# Substitutions in a minibinder against an Azospirillaceae acyl-CoA thioester hydrolase

The starting design is a 68-residue minibinder that sets a β-sheet and its N-terminal loop against an acyl-CoA thioester hydrolase from Azospirillaceae. All structures, and every gain, loss or neutral effect, are computed rather than measured.

Target sequence: MRGGMTTIDLNLLRDPARFRHWVQDHVRFGDLDPLGHANNNAINIIMENGRVALLDRMEIRPLVPGGLMVIKTTRTEFNAEVHRPARLDIGVGIGTVGTSSFSILAGLFVNGTNAATHEAWMVLIDRQSRRPMPLPPEARAILADNIIL

Starting sequence: SFRRLRILVSVEASGNRYFLAKDQEGEYFVFALDADGDMRRVDFDQVFLAEVERRNVEEAFAEAIARQ

Computed backbone of the complex, before any changes:
């Protein structure tokens, strides 16, 4: 299997000790469903904030100026309801690093309790051709340095 | 605290490609790229290679370090 779209057990991400990097967020009033809980779309947007923060902090985008990192697939498991107000702790890290793709792993925690787990597969594509392109060696090394599996 | 890594040299051995990288603090790291295209950081002392291949990789790494 090239590019490594291996399905991991998301239960591994329920342990906060798995993560070395953390992003904080909070529940917005508009995130709530009619029952007063953060809806599934809100949780996925929160996970996206975690992914973007990780990639920004790793400074990957400057290493791929002719490329775009796009989502290929995501998986989210919802393990507990999230209420408002809540301070959200998002653990983030890298799962697998392939030629043109890599996975980002996340866990959402409220007061130490896991509320959701998440895996996103990213692909680097060329801006002009829109075809997958290889990650440069330095970018791959930085991503691999942050694998948490 | 994220590492900024520069690749100094790469060497093929036993179907993998081993990269020597240096971070902004001057520390060295090794990465292995396997035949499936997957890259991982490795502890090179724990990598199994035949003696001749290990020596070839180590000599290339030492030469690259000496140029620093």
């Amino acid at each position: 299997m090239r590019g490594g779209m291996t399905t991991i057990d998301l239960n591994l991400l329920r342990d906060p000790a798995r993560f070395r990097h953390w992003v904080q967020d909070h529940v917005r009033f508009g995130d709530l469903d009619p029952l007063g809980h953060a809806n599934n779309n809100a949780i996925n947007i929160i996970m996206e904030n975690g992914r973007v923060a990780l990639l920004d902090r790793m400074e990957i985008r400057p290493l791929v100026p002719g490329g775009l990192m796009v989502i290929k697939t995501t998986r989210t498991e919802f393990n507990a309801e999230v209420h408002r107000p809540a301070r959200l702790d998002i653990g983030v890290g890298i799962g697998t690093v392939g030629t043109s793709s890599f996975s980002i792993l996340a866990g959402l925690f409220v007061n130490g309790t896991n509320a959701a787990t998440h895996e996103a597969w990213m692909v680097l594509i060329d801006r002009q051709s829109r075809r997958p392109m290889p990650l440069p060696p330095e970018a791959r090394a930085i991503l691999a340095d942050n694998i948490i599996l | 605290s994220f590492r900024r890594l520069r690749i100094l040299v790469s060497v093929e051995a036993s179907g993998n490609r081993y990269f020597l990288a240096k971070d902004q603090e001057g520390e060295y790291f090794v990465f292995a790229l396997d035949a499936d295209g997957d890259m991982r950081r490795v502890d090179f002392d724990q990598v199994f290679l035949a003696e001749v291949e290990r020596r070839n990789v180590e000599e290339a790494f030492a030469e690259a370090i000496a140029r620093q």

The binder's Leu5, Ile7, Phe31 and Met39 cover a target helix spanning Pro137 to Asn146, while its Arg3 and Arg41 form salt bridges with Asp145 of that helix. Binder Phe2 lies between the end of this helix and a second one. In the binder's fourth strand, Gly37 and Met39 make backbone hydrogen bonds with target Thr99 and Val97, respectively. Each step applies one substitution to the template, meaning the best design so far, and is judged against it.

## Step 1: I7V

Binder Ile7, in the first strand, rests against target Pro137 and Glu138. Shortening it to valine is predicted to be harmful. The variant has no reliable placement on the target, but the missing methyl group plausibly loosens packing at the start of the helix.

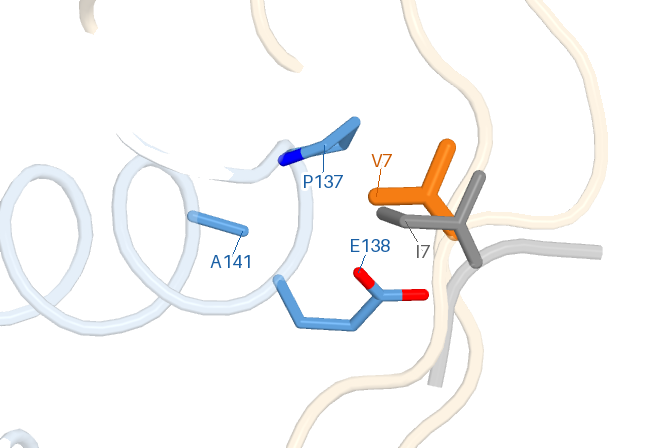
I7V beside target Pro137, Glu138 and Ala141, with the old side chain gray, the new one orange and target residues blue. Dashes in these pictures mark polar contacts in a single prediction; some don't hold up in repeat predictions, and the text doesn't count them.

## Step 2: R40E

This substitution reverses the charge of binder Arg40, a fourth-strand residue touching target Ile147. The predicted effect is strongly negative, and the binding mode becomes uncertain. Arg40 has no salt bridge to the target, so its contacts do not readily explain so large a loss.

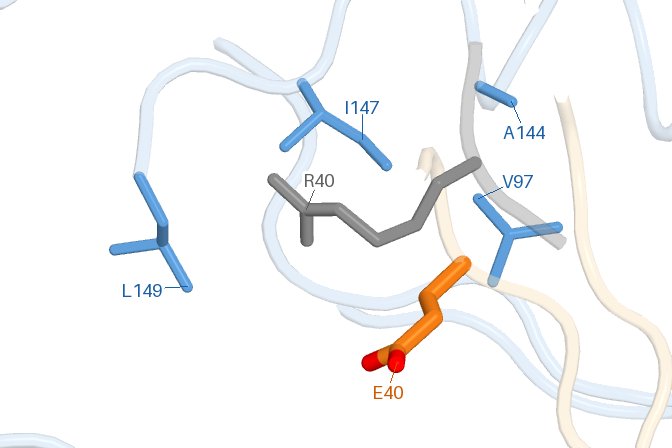
R40E overlaid on the template's pose, near target Val97, Ala144, Ile147 and Leu149.

## Step 3: F2R

Binder Phe2 nestles among target His21, Leu54, Arg57, Met58 and Asn146. Arginine in its place is predicted to be very harmful. No dependable complex emerges, probably because a charged group suits this partly hydrophobic pocket poorly, especially beside target Arg57.

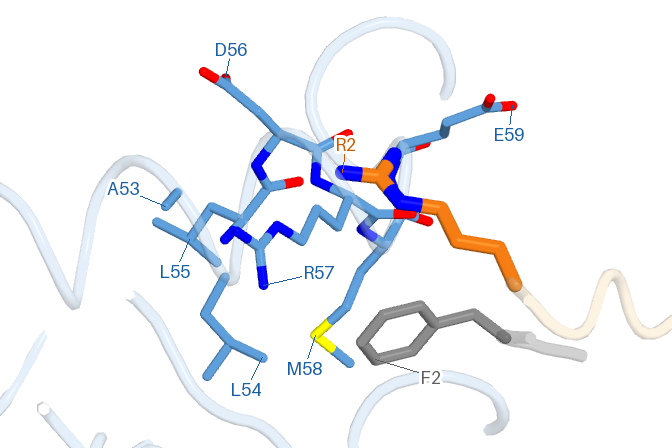
F2R overlaid on the template's pose, with target residues Ala53 through Glu59.

## Step 4: R3G

Glycine replaces binder Arg3, a loop residue that lies against target Asp145 and pairs with its charge. The predicted effect is large and negative, leaving the binder's position unresolved. Losing the salt bridge is a likely cause, and a more flexible loop may add to the cost.

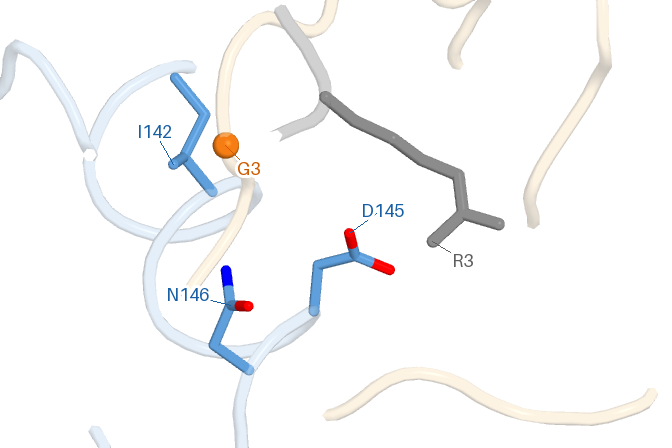
R3G superimposed on the template's pose, near target Ile142, Asp145 and Asn146.

## Step 5: F2P

Proline takes the place of binder Phe2, whose ring contacts target Leu54, Met58 and their neighbors. This is predicted to be highly harmful, and no trustworthy arrangement results. Proline is nonpolar but presumably too short to fill the pocket, and it also constrains the backbone.

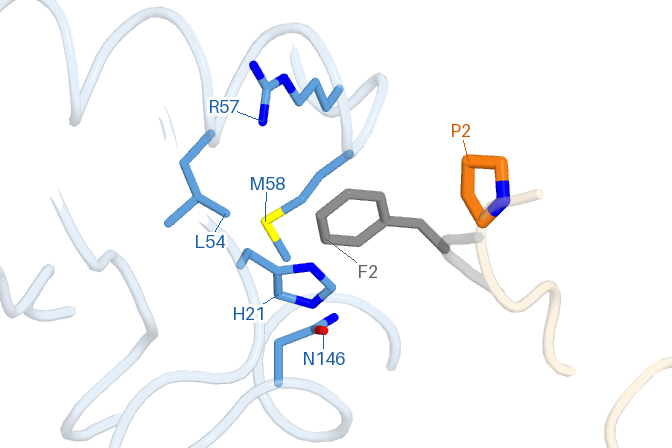
F2P overlaid on the template's pose, among target His21, Leu54, Arg57, Met58 and Asn146.

## Step 6: I7N

Binder Ile7, next to target Pro137 and Glu138, becomes asparagine. A strongly negative effect is predicted, with no well-defined complex. Together with the milder loss for valine, this suggests that the proline ring needs a partner that is both nonpolar and large enough.

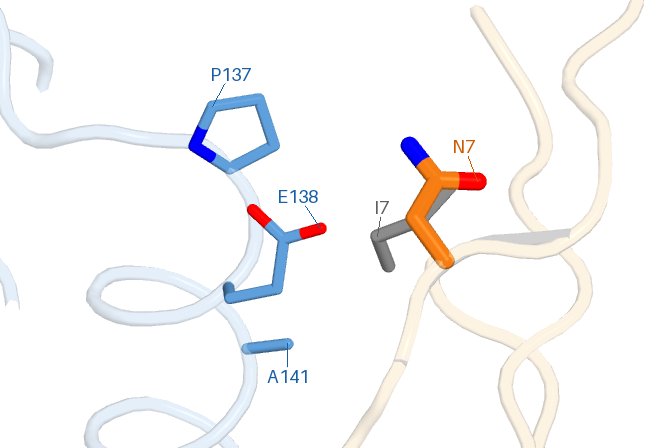
I7N placed in the template's pose, beside target Pro137, Glu138 and Ala141.

## Step 7: F31V

In the binder's third strand, Phe31 covers target Ala141, Ala144 and Asp145. Valine here is predicted to be very harmful, and the variant cannot be placed with confidence. The two alanines project little from their helix, so a large side chain is probably needed to reach them.

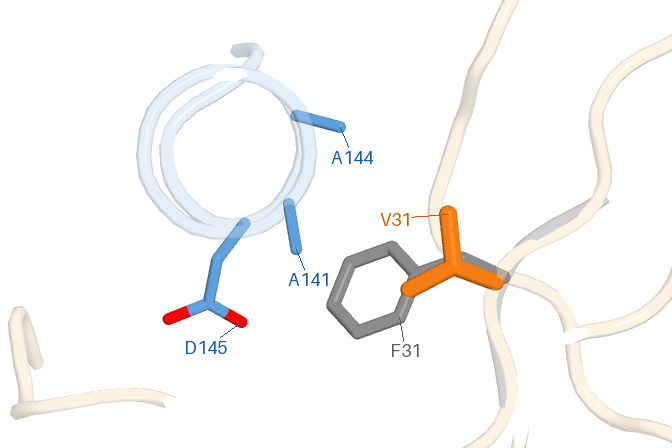
F31V overlaid on the template's pose, facing target Ala141, Ala144 and Asp145.

## Step 8: M39W

Tryptophan replaces binder Met39, which touches target Arg140 and Ala141 while its backbone bonds to Val97. The predicted effect is sharply negative, and the new contacts are uncertain. A rigid, bulky indole may not fit where flexible methionine does, and could disturb the backbone pairing.

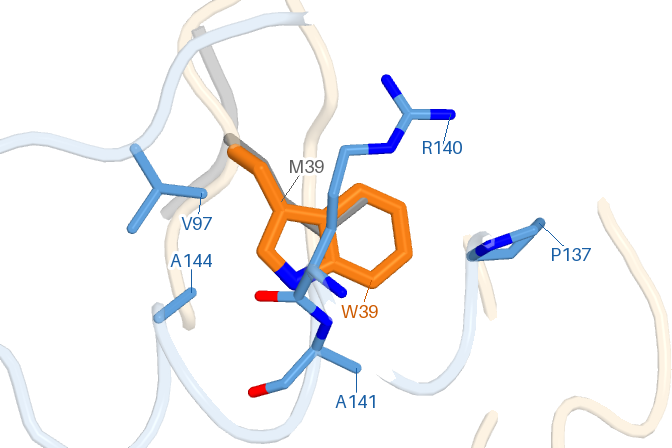
M39W superimposed on the template's pose, near target Val97, Arg140, Ala141 and Ala144.

## Step 9: L5F

Binder Leu5, in the first strand, contacts target Ala141 and Ile142. Phenylalanine here is predicted to be very helpful, and this variant becomes the template. The ring keeps both contacts and also reaches target Asp145, so the gain likely comes from covering more of the helix.

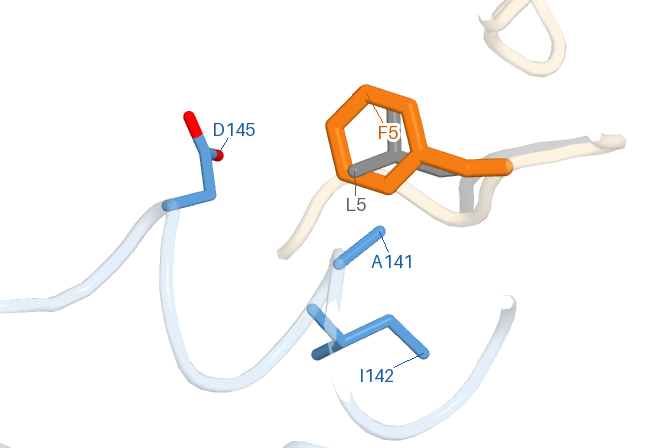
L5F against target Ala141, Ile142 and Asp145.

## Step 10: F2N

Asparagine replaces binder Phe2 in the pocket around target Leu54 and Met58. The change is predicted to be severely harmful, and no reliable binding mode is found. With arginine and proline also faring badly, the common cause appears to be loss of the large hydrophobic ring.

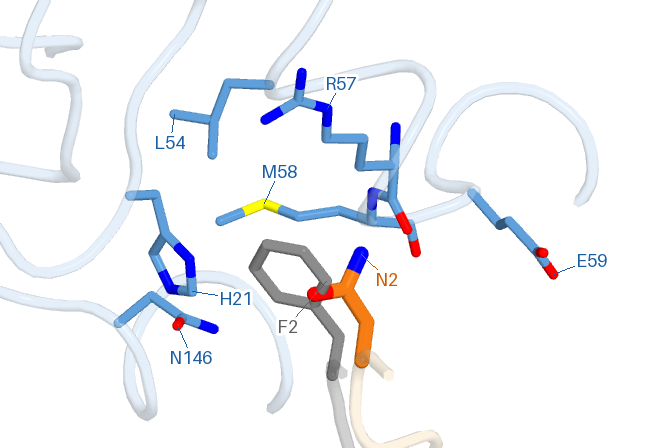
F2N overlaid on the template's pose, among target His21, Leu54, Arg57, Met58 and Asn146.

## Step 11: M39L

In the current template, binder Met39 leans on target Arg140 and retains its backbone bond to Val97. Changing it to leucine has a strongly negative predicted effect and leaves the complex poorly defined. Since tryptophan is also disfavored, methionine's slender, unbranched shape seems to matter beyond its hydrophobicity.

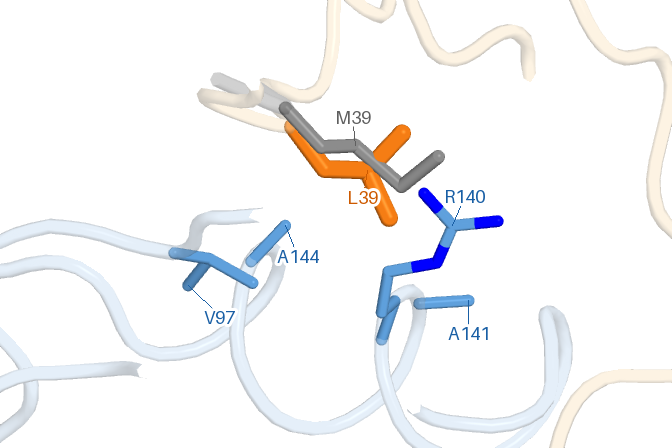
M39L placed in the template's pose, near target Val97, Arg140, Ala141 and Ala144.

## Step 12: D38F

Binder Asp38, in the fourth strand, only grazes target Thr96, Val97 and Gly98. Phenylalanine is predicted to be helpful, and D38F joins L5F in the template. The ring lies against target Gly4, Met5, Thr96 and Gly98, and the backbone of binder Gly37 gains a hydrogen bond to target Thr99. Glycines leave the main chain exposed, which probably gives a flat ring a good surface to rest on.

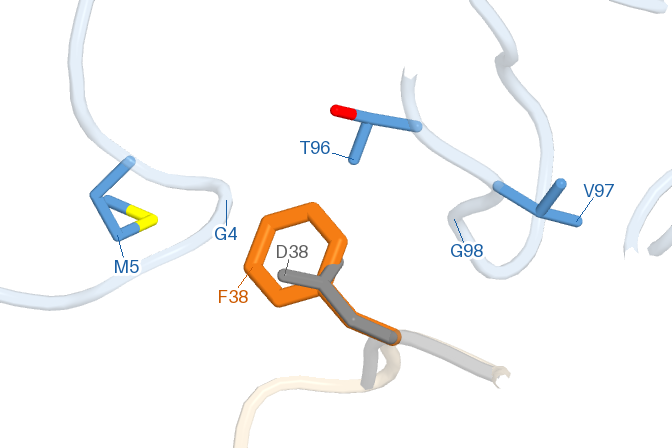
D38F with target Gly4, Met5, Thr96, Val97 and Gly98.

## Step 13: L33E

Glutamate replaces binder Leu33, a third-strand residue in marginal contact with target Arg140. The predicted effect is strongly positive, and the substitution is carried forward. Glu33 forms a salt bridge with Arg140, likely the main benefit. Nearby, binder Gly37 trades its recently gained bond to target Thr99 for one to Arg140, and binder Met39 now touches target Ala144.

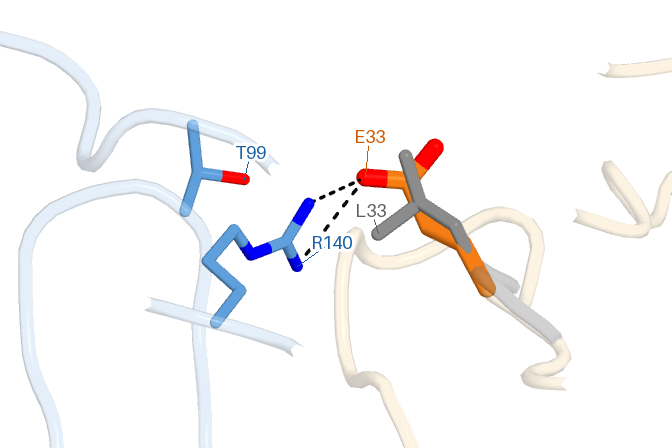
L33E with target Thr99 and Arg140.

## Step 14: D36G

Binder Asp36, in a loop, forms a salt bridge with target Arg2. Glycine here is predicted to be harmless but brings no clear gain, so the template stays. Gly36 makes no persistent contact, while binder Arg4 pairs with target Glu59. Either the lost bridge is worth little or the gained one offsets it.

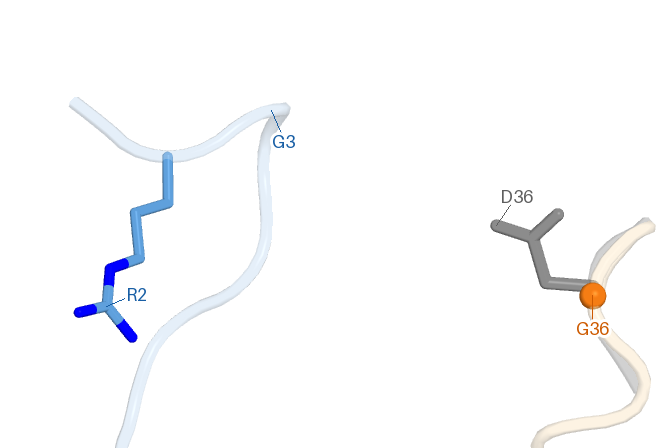
D36G near target Arg2 and Gly3.

## Step 15: R3E

Binder Arg3, the partner of target Asp145, becomes glutamate. The reversal is predicted to be very harmful. Glu3 only brushes target Ile142 and Asp145, and binder Phe38 loses a contact that it has with target Gly3 in the template. Binder Arg4 gains a bridge to target Glu59, apparently too little to make up for the lost attraction to Asp145.

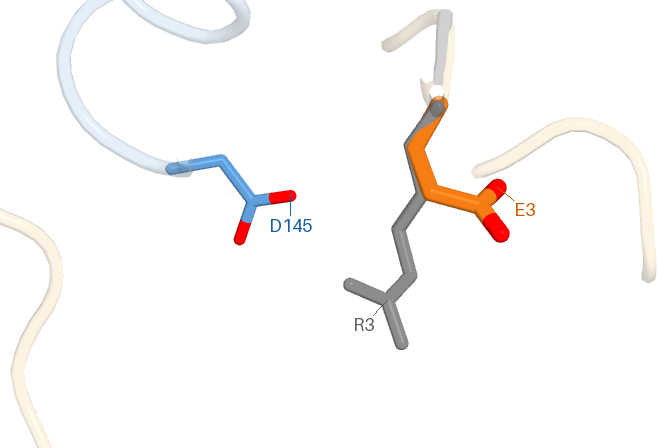
R3E beside target Asp145.

## Step 16: R3M

Methionine puts a long, uncharged side chain where binder Arg3 pairs with target Asp145. The predicted effect is strongly negative. Met3 scarcely reaches target Ile142 and Asp145, and the contacts of binder Arg4 and Phe38 shift as in step 15. Glycine, glutamate and methionine together point to a need for the positive charge itself.

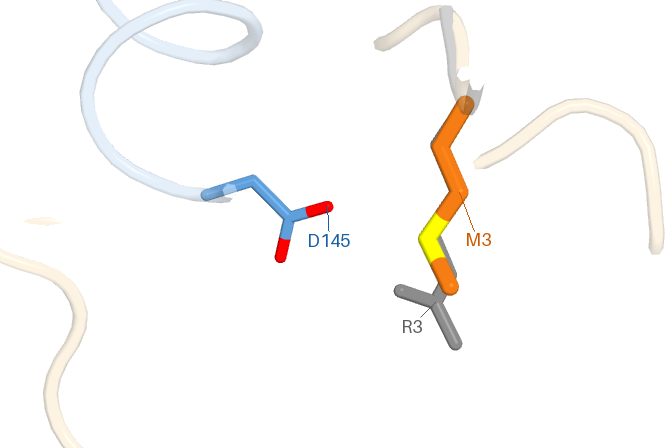
R3M beside target Asp145.

## Step 17: F31I

Isoleucine replaces binder Phe31 over target Ala141, Ala144 and Asp145. This is predicted to be highly harmful, with no dependable placement of the binder. Like valine, isoleucine suits a β-strand, so the loss more likely reflects the missing reach and breadth of the ring.

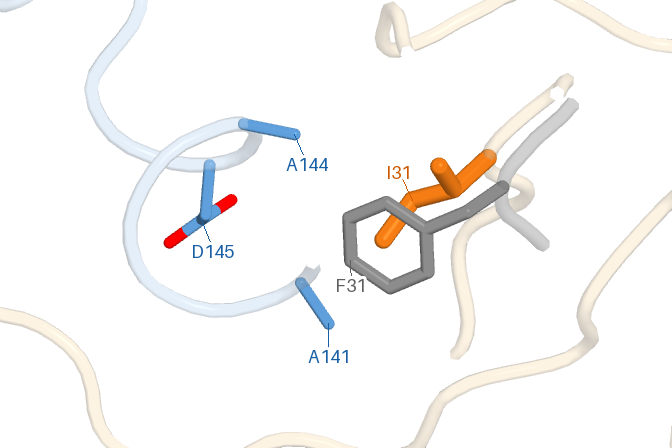
F31I overlaid on the template's pose, facing target Ala141, Ala144 and Asp145.

## Step 18: D36E

Binder Asp36, paired with target Arg2, is lengthened to glutamate. The predicted effect is about neutral, and the template is kept. Glu36 loses the salt bridge and only skims target Gly4. As with glycine, the loss costs little, suggesting that this bridge is dispensable.

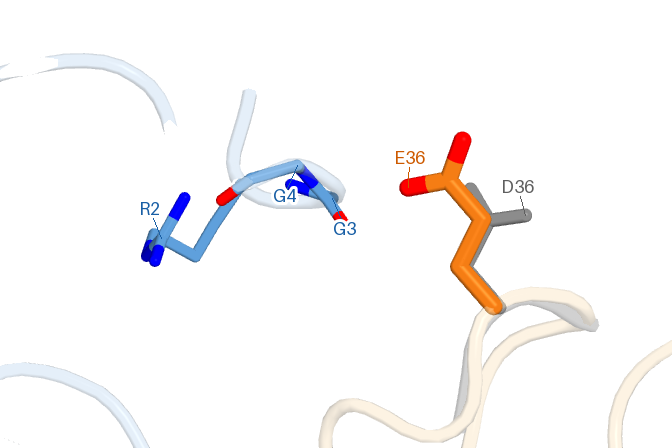
D36E near target Arg2, Gly3 and Gly4.

## The final design and what the target favors

The best design is L5F+D38F+L33E, which is predicted to be far better than the start and has a confidently modelled interface.

Final sequence: SFRRFRILVSVEASGNRYFLAKDQEGEYFVFAEDADGFMRRVDFDQVFLAEVERRNVEEAFAEAIARQ

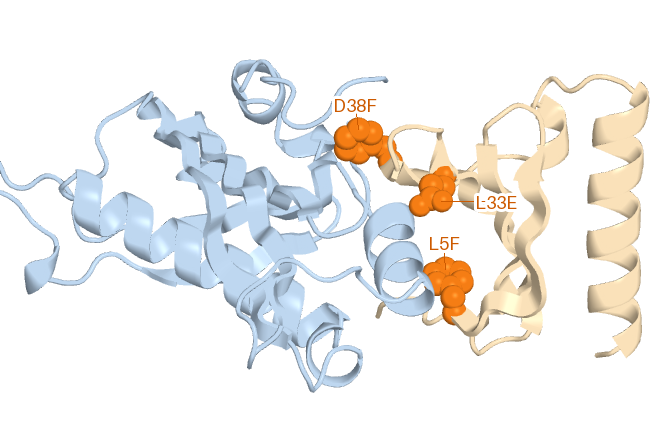
The whole final complex, with the target pale blue, the binder pale orange and the side chains changed by L5F+D38F+L33E as orange spheres.

The predictions favor a binder that covers the target's Pro137 to Asn146 helix with closely fitted nonpolar side chains: phenylalanine at binder positions 5 and 31, isoleucine at 7 and methionine at 39. They also favor aromatic rings on the flanks, with binder Phe2 in the pocket by target Leu54 and Met58, and binder Phe38 on the glycine-containing loops. The fourth strand keeps its backbone pairing with target Val97 and Thr99.

Charged residues appear most useful opposite the charges of that helix, with binder Arg3 facing target Asp145 and binder Glu33 facing target Arg140. Binder Arg41 also pairs with Asp145 but is untested, while position 36 tolerates both glycine and glutamate.

On the binder, the predictions argue against giving up the rings at 2 and 31, a smaller or polar residue at 7, a branched or bulky one at 39, loss of the positive charge at 3, and glutamate at 40.